Client: The target is a DCD domain-containing protein from Planctomycetota, possibly just one domain, and the binder is a nanobody.

Target sequence: MTSQTFIFECSSSTYLDCVEKNLFGSNKPWPLEIKTGDYLLLHHYEIGGLLGLWQATSNGGKNLVPKVWGGKFPYQVKVKLVIPKVTDVPKSVLKKLGIDAAIGRFDNCVDEDTAEDLIRSLLGAAS

Starting nanobody: DVQLVESGGGLVQPGGSLRLSCAASESISSIFFLAWYRQGPGEQRELVAVIFRSGSTIYADSVKGRFTISRDNAKNMVYLLMSNLRPEDTAVYYCNRLQEEPWGQGTQVTVSS

Structure prediction before any mutation:
Amino acid sequence: MTSQTFIFECSSSTYLDCVEKNLFGSNKPWPLEIKTGDYLLLHHYEIGGLLGLWQATSNGGKNLVPKVWGGKFPYQVKVKLVIPKVTDVPKSVLKKLGIDAAIGRFDNCVDEDTAEDLIRSLLGAAS
Amino acid sequence: DVQLVESGGGLVQPGGSLRLSCAASESISSIFFLAWYRQGPGEQRELVAVIFRSGSTIYADSVKGRFTISRDNAKNMVYLLMSNLRPEDTAVYYCNRLQEEPWGQGTQVTVSS
């Protein structure tokens, strides 16, 4: 079984729901590819940081919890927090992903090498 | 469901060495990362070392240069080689995939003169 890693975006206005409801969501359908056991990262684009390592406790689906976020993010996955650490996103990772530098968003699946880099940053270990 | 069983703990003098083993019930070759944790008396469980499927490793600052994590995919084993042990390394050591319940029984390491 090969787990994948996905990144979700949040803001100050959506962060609390993610934590309280153990739910991540997107307005785009890529979360439908998520399987139980996949790893998930939560990027707070206003602060510019990663808020923990999470794991999917469900397959991705549409409207798993109806009307959360006013229905704006219907493609969802249930989650649990695994590593409760916070870090900045390394600039080398932003460059590798080709993310728009103006807003720094990168919500989708990342390759295994990128996932390792991000998890290493979360754990604070020197490479 | 992968079962992880820790062994190899014991009583050792300061400055000594010990190798812990983590035996998996199924193939570990596809597991993204495996980790050793430890819990000292009255303390919270803490991360000690991580090994990714790629072979890349991460260590807690308190054990860098003294501990080495490794994996043997052919034997379905993860190891923690502990060198230059100190009394503060005394703990129950656990092997786990990603803080998954249930935790194993662990293996006790006691560093005492």
């Amino acid at each position: 079984m090969t787990s994948q890693t996905f990144i979700f975006e949040c803001s100050s206005s959506t962060y609390l729901d993610c934590v309280e409801k153990n739910l991540f969501g997107s307005n785009k359908p890529w979360p439908l590819e998520i399987k139980t056991g996949d790893y998930l990262l939560l990027h707070h684009y206003e602060i510019g940081g990663l808020l923990g390592l999470w794991q999917a406790t469900s397959n991705g689906g549409k409207n798993l919890v109806p009307k959360v976020w006013g229905g704006k993010f219907p493609y969802q996955v249930k989650v649990k927090l695994v590593i409760p650490k916070v870090t900045d996103v390394p600039k080398s990772v932003l460059k590798k992903l080709g993310i728009d530098a103006a807003i720094g968003r990168f919500d989708n699946c990342v390759d295994e090498d990128t996932a390792e880099d991000l998890i290493r940053s979360l754990l604070g270990a020197a490479s | 469901d992968v079962q992880l069983v820790e062994s190899g703990g014991g009583l050792v003098q300061p400055g000594g060495s010990l190798r812990l083993s983590c035996a998996a019930s199924e193939s570990i070759s596809s597991i993204f990362f495996l980790a050793w944790y430890r819990q000292g008396p009255g303390e919270q469980r803490e991360l000690v070392a991580v090994i990714f499927r790629s072979g890349s490793t991460i260590y807690a600052d308190s054990v860098k240069g003294r501990f080495t994590i490794s994996r043997d995919n052919a034997k379905n084993m993860v190891y923690l080689l502990m060198s230059n042990l100190r009394p503060e390394d005394t703990a129950v050591y656990y092997c786990n995939r990603l803080q998954e319940e249930p935790w194993g029984q662990g293996t006790q390491v006691t560093v005492s003169s």

Where is the site?

Consultant: It spans a helical stretch of the target from E112 to G124, strand residues including Y39, K80 and V82, and the N-terminus. Numbering is sequential along each chain, not an antibody scheme. All structures and binding outcomes here are computed, not measured.

Client: Should S54L/S56V in CDR2 be avoided?

Consultant: Yes, predicted binding drops. These serines hydrogen-bond to target E116 and R120, respectively. Leucine and valine side chains cannot, which may explain why the candidate has no reliable pose.

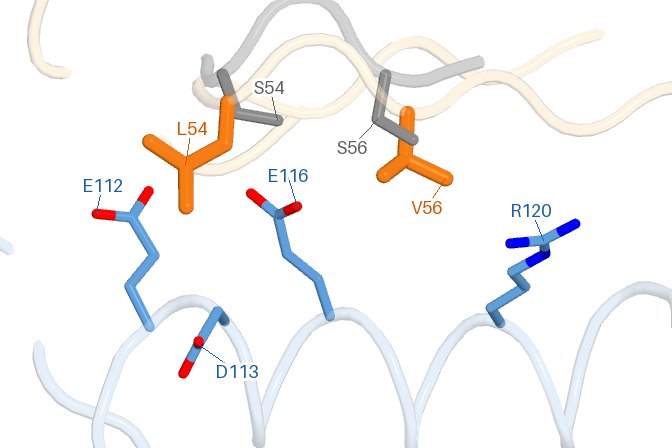
S54L/S56V near target E116 and R120, with old side chains gray, new ones orange and target residues blue. These views use one predicted model apiece and draw its polar contacts as dashes; the text goes by what most predictions agree on, which may be fewer bonds.

Client: How does F52M/L98F affect affinity?

Consultant: Predicted affinity decreases. F52 in CDR2 rests against target E116 and I119, and L98 in CDR3 against target Y39 and V82. With one ring removed and another added, the placement becomes uncertain, and either substitution could be responsible.

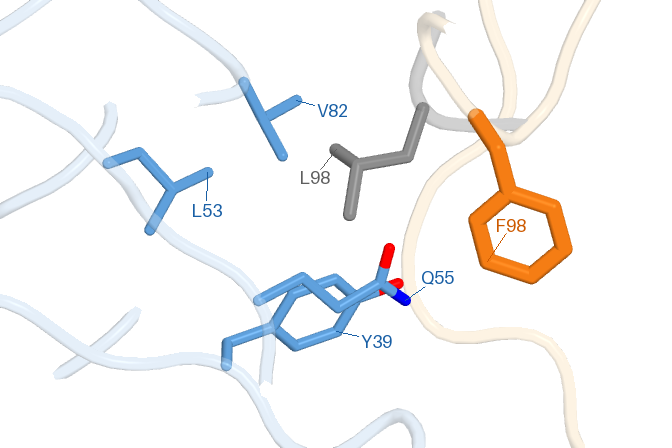
L98F, overlaid on the earlier pose, near target Y39 and V82.

Client: Is F32Y/F52Y likely to reinforce the interaction?

Consultant: No, it likely undermines it. F32 in CDR1 nestles among target Y39, E112, A115, E116 and I119, and F52 shares the last two. No dependable pose emerges, perhaps because the added hydroxyls are costly to bury.

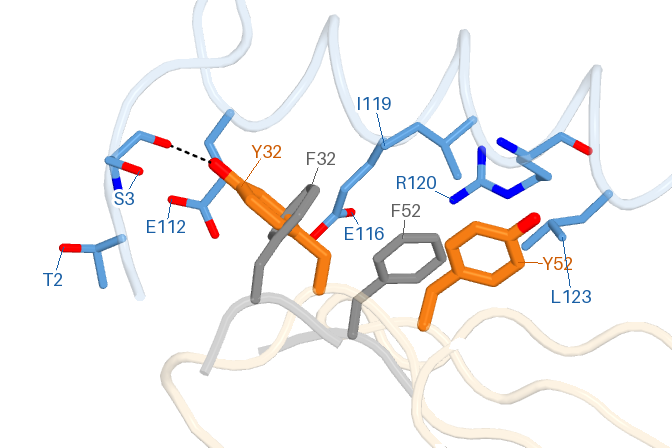
F32Y/F52Y near target E112, E116 and I119.

Client: Is V50L/S56Y an improvement or a regression?

Consultant: A predicted regression. In CDR2, V50 only grazes target L123, while S56 hydrogen-bonds to target R120. The larger side chains may crowd the helix, though the model is too uncertain to show it.

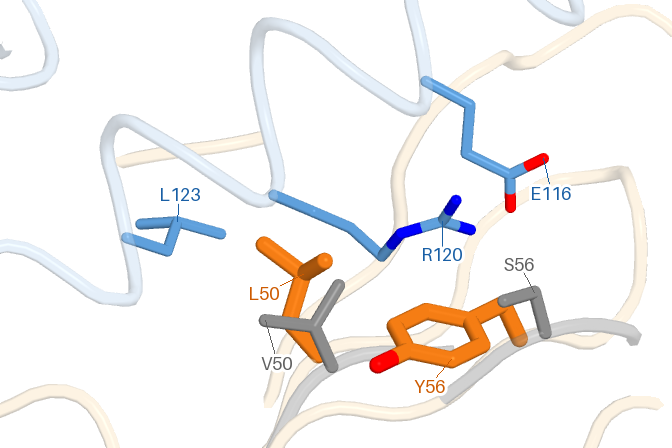
V50L/S56Y near target R120 and L123.

Client: Should I avoid S30Q/F33I in CDR1?

Consultant: No, predicted binding rises sharply, and this becomes the running best. Position 30 trades a hydrogen bond to the target's M1 backbone for one to T2. Position 33 shifts from target L53 and I119 to Y39. Glutamine's reach or isoleucine's compact branching may improve the fit, but their contributions cannot be separated.

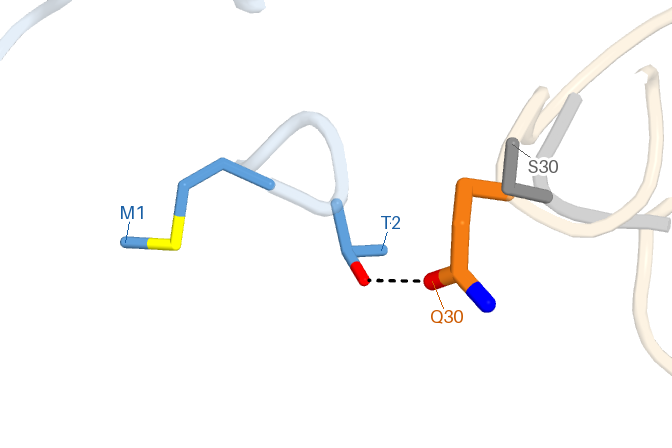
S30Q beside target M1 and T2.

Client: What does F32Y/L98Y do to affinity?

Consultant: Predicted affinity falls steeply, with no credible pose. Both original residues lean on target Y39, and F32 also meets the helix. Tyrosine adds bulk and polarity at both positions, which this patch may not accommodate.

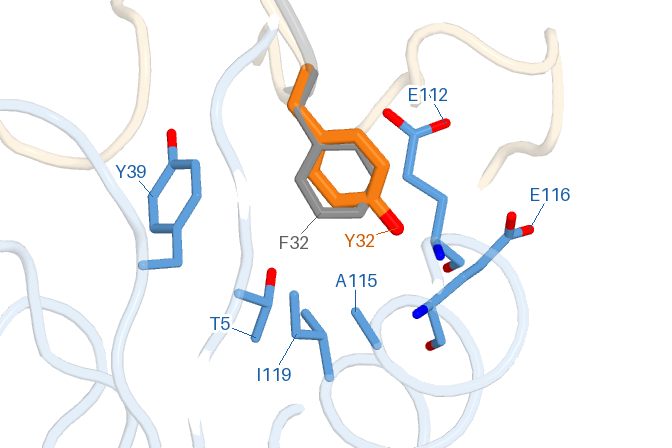
F32Y, overlaid on the earlier pose, near target Y39, A115 and I119.

Client: Would F52A/R97Y strengthen the interaction?

Consultant: No, it likely weakens it greatly, and the pose is unresolved. Alanine removes the ring covering target E116 and I119. R97 in CDR3 bonds to target Y39 through its backbone, so any harm from tyrosine may be indirect.

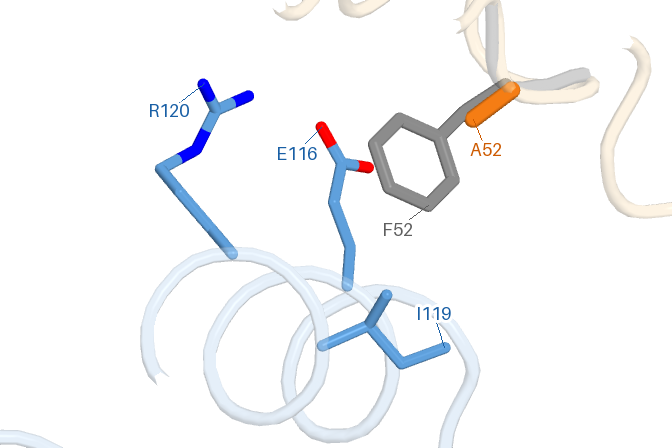
F52A, overlaid on the earlier pose, near target E116 and I119.

Client: How does Q30N/E100F compare with the running best?

Consultant: It is predicted to perform on par, so it is not kept. The shorter asparagine loses the hydrogen bond to target T2. In CDR3, E100 only brushes target K80, whereas phenylalanine lies against target G37 and Q55. A loss and a gain may cancel.

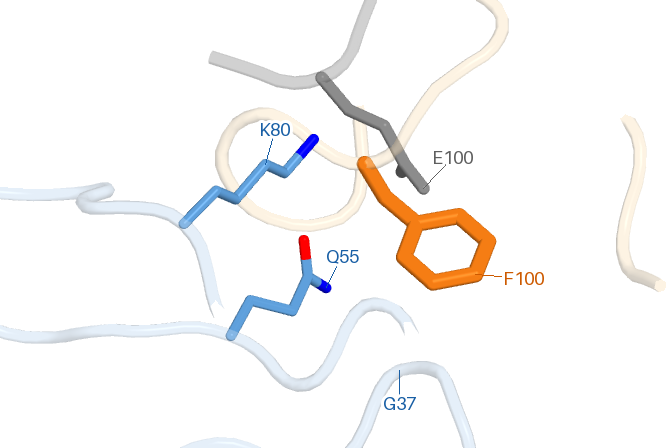
E100F near target G37, Q55 and K80.

Client: Is F52R/L98F one to avoid?

Consultant: Yes, predicted binding drops heavily, leaving no trustworthy pose. Arginine puts a charge where F52 covers target E116 and the nonpolar I119. Phenylalanine may also fit against target Y39 less well than leucine.

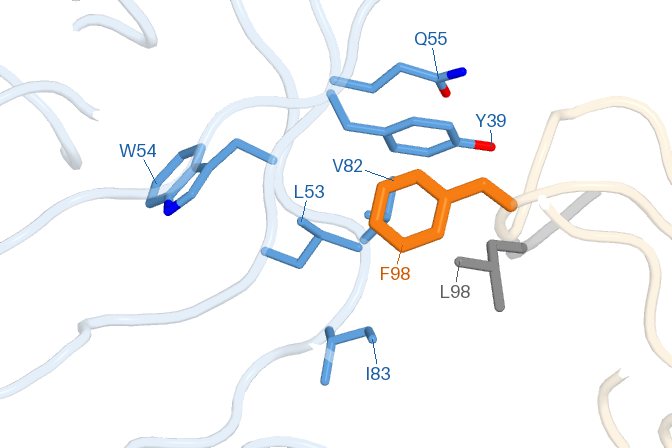
L98F, overlaid on the earlier pose, near target Y39, L53 and V82.

Client: Evaluate the effect of F32W/I58L on affinity.

Consultant: Predicted affinity decreases greatly. Tryptophan keeps F32's contacts and adds a hydrogen bond to target E112, while L58 in CDR2 still meets target R120 and L123. However, the binder loses hydrogen bonds from S56 to target E116 and from R97's backbone to target Y39. The larger ring may nudge the loops out of place.

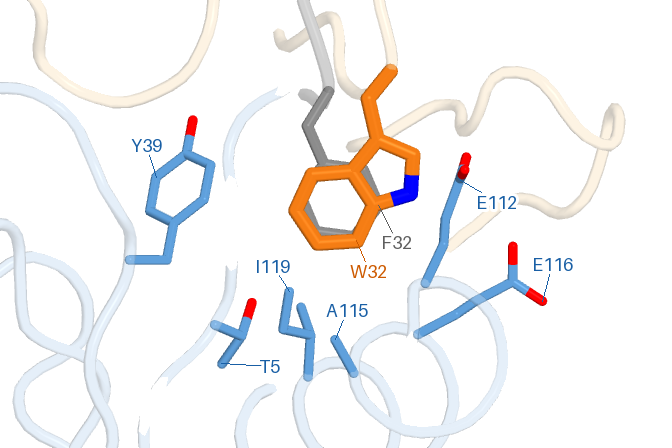
F32W near target Y39, E112 and I119.

Client: Is S56G/I58V likely to reinforce binding?

Consultant: Yes, it likely does, and it becomes the running best. Glycine gives up serine's hydrogen bonds to target E116 and R120, while valine keeps isoleucine's contacts with target R120 and L123. The contacts do not explain the gain; smaller residues may let CDR2 settle more comfortably.

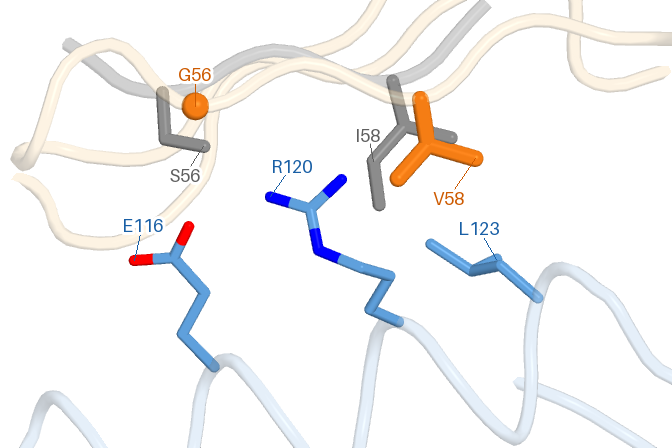
S56G/I58V near target E116, R120 and L123.

Client: Is I33V/L98D a step forward or back?

Consultant: A large step back in the predictions, without a convincing pose. Both original side chains touch target Y39. Valine offers less surface, and aspartate brings a charge that is probably costly to bury against that ring.

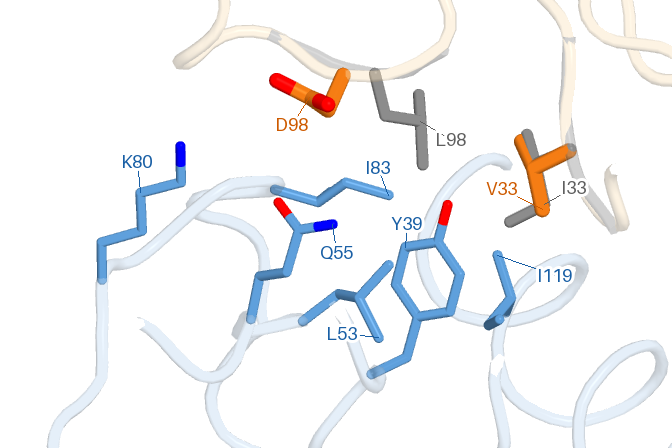
I33V/L98D, overlaid on the earlier pose, near target Y39 and I119.

Client: Should Q30N/I33L be avoided?

Consultant: Yes, predicted binding drops. Position 30 loses its backbone hydrogen bond to target T2, and L33 merely skims target Y39 and I119. Since Q30N also appears in a neutral candidate, leucine's different branching is a suspect, though not an isolated cause.

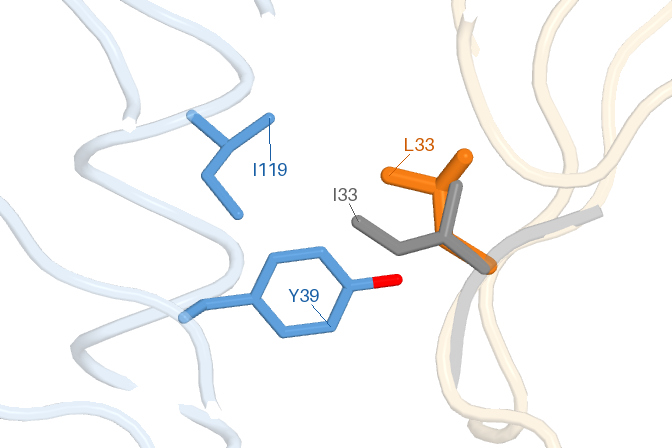
I33L near target Y39 and I119.

Client: What is the effect of V58Y/Q99G on affinity?

Consultant: Predicted affinity increases, giving a new running best. Tyrosine stays against target L123 and hydrogen-bonds to its backbone. In CDR3, position 99 exchanges contact with target V82 for a backbone hydrogen bond to target K80. Binder L98 now touches V82 and takes over R97's backbone bond to target Y39. Glycine may let the loop lie closer to the strands, but either substitution could drive the gain.

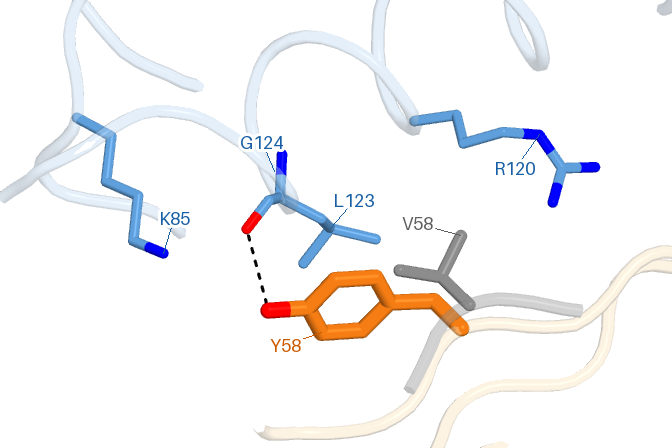
V58Y near target R120, L123 and G124.

Client: Is the interaction likely to benefit from F52S/G99N?

Consultant: No, it likely suffers badly, and the placement is unreliable. Serine cannot cover target E116 and I119 as the ring does. Asparagine may disfavor the backbone shape that lets G99 bond to target K80.

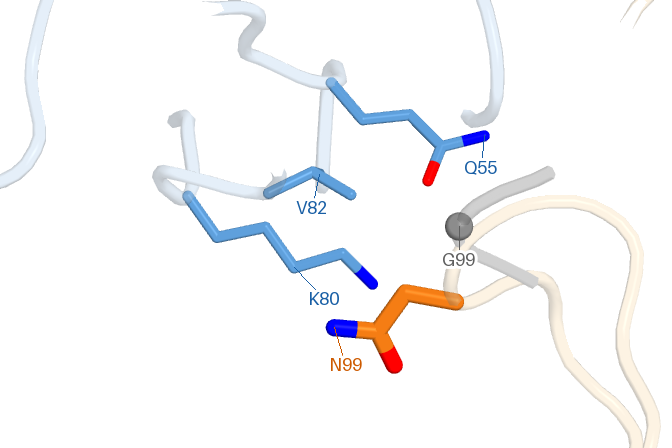
G99N near target Q55, K80 and V82.

Client: Is F32A/S54G an improvement or a regression?

Consultant: A large predicted regression. Alanine loses F32's helix contacts and hardly reaches target Y39, while glycine loses the hydrogen bond to target E116. The backbone bonds from binder L98 and G99 also vanish, suggesting that the disturbance spreads to CDR3.

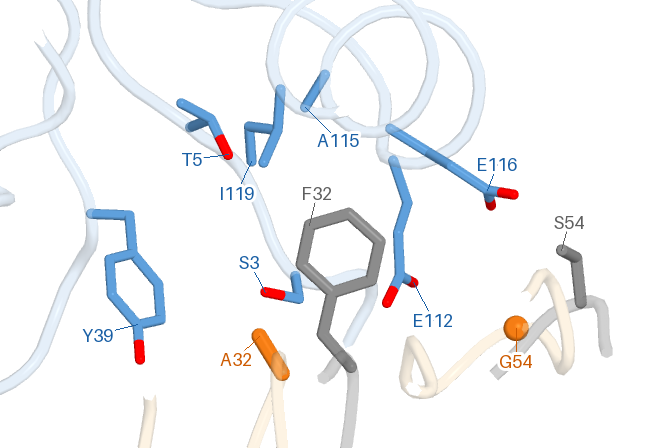
F32A/S54G near target Y39, E112, E116 and I119.

Client: Should I steer clear of G56E/L98E?

Consultant: Yes, predicted binding falls sharply, and no pose is well supported. G56 has only glancing contact with target E116 and R120. L98 sits against target Y39 and V82, a largely nonpolar surface that probably suits glutamate poorly.

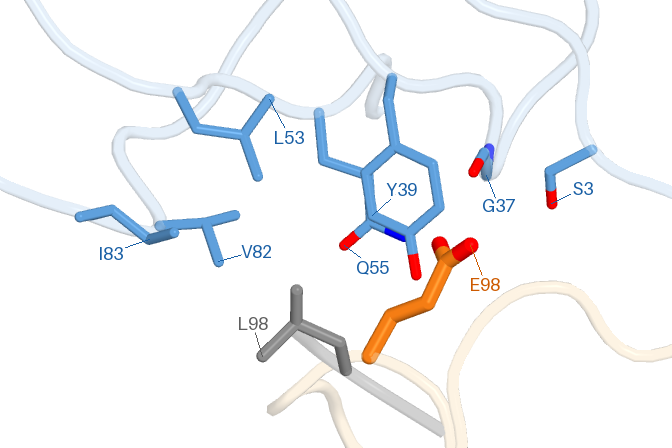
L98E, overlaid on the earlier pose, near target Y39 and V82.

Client: How does affinity respond to F32N/G99S?

Consultant: It is predicted to decrease. Asparagine leaves F32's partners and hydrogen-bonds to the target's S3 backbone. Position 99 loses its bond to target K80, and binder L98 its bond to target Y39. Binder Y58 gains contact with target G124, apparently too little to compensate.

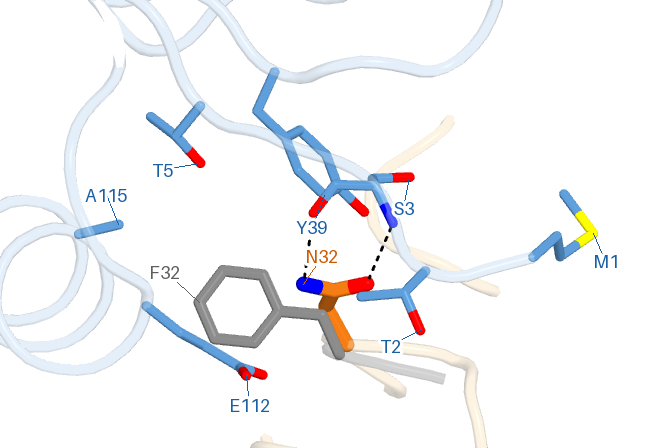
F32N near target S3, Y39 and E112.

Client: Is E26W/G56E likely to reinforce the interaction?

Consultant: No, it likely undermines it. Position 26 in CDR1, previously without a steady partner, now touches target M1. E56 forms a salt bridge with target R120, which binder F52 now also contacts. However, binder T57 loses its backbone hydrogen bond to R120, and E56 lies against the like-charged target E116, so the costs may outweigh the gains.

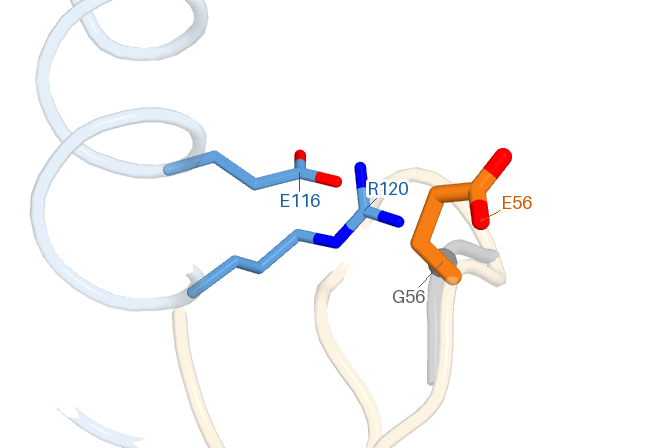
G56E beside target E116 and R120.

Client: Which design is best overall?

Consultant: The one carrying S30Q/F33I/S56G/I58Y/Q99G. Its modelled interface is confident, and it is predicted to bind far better than the starting nanobody.

Final sequence: DVQLVESGGGLVQPGGSLRLSCAASESISQIFILAWYRQGPGEQRELVAVIFRSGGTYYADSVKGRFTISRDNAKNMVYLLMSNLRPEDTAVYYCNRLGEEPWGQGTQVTVSS

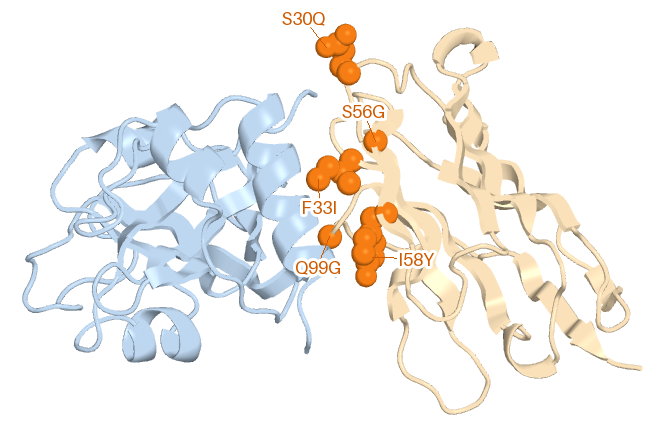
The final complex, with the target pale blue, the binder pale orange and side chains that differ from the start as orange spheres.

Client: What does this target want from a binder?

Consultant: The predictions favor a nonpolar core: phenylalanines at binder positions 32 and 52 against the target helix around I119, with I33 and L98 against target Y39. Around it, binder Q30 bonds to target T2, R53 pairs with target E112, S54 bonds to target E116, and Y58 meets target L123. Glycine is favored at 56 and 99, along with backbone hydrogen bonds from binder T57, L98 and G99 to target R120, Y39 and K80.

They disfavor replacing F32 or F52, putting a ring or negative charge at 98, and adding contacts at the expense of those backbone bonds. Because the substitutions come in pairs, each single-position preference remains an inference.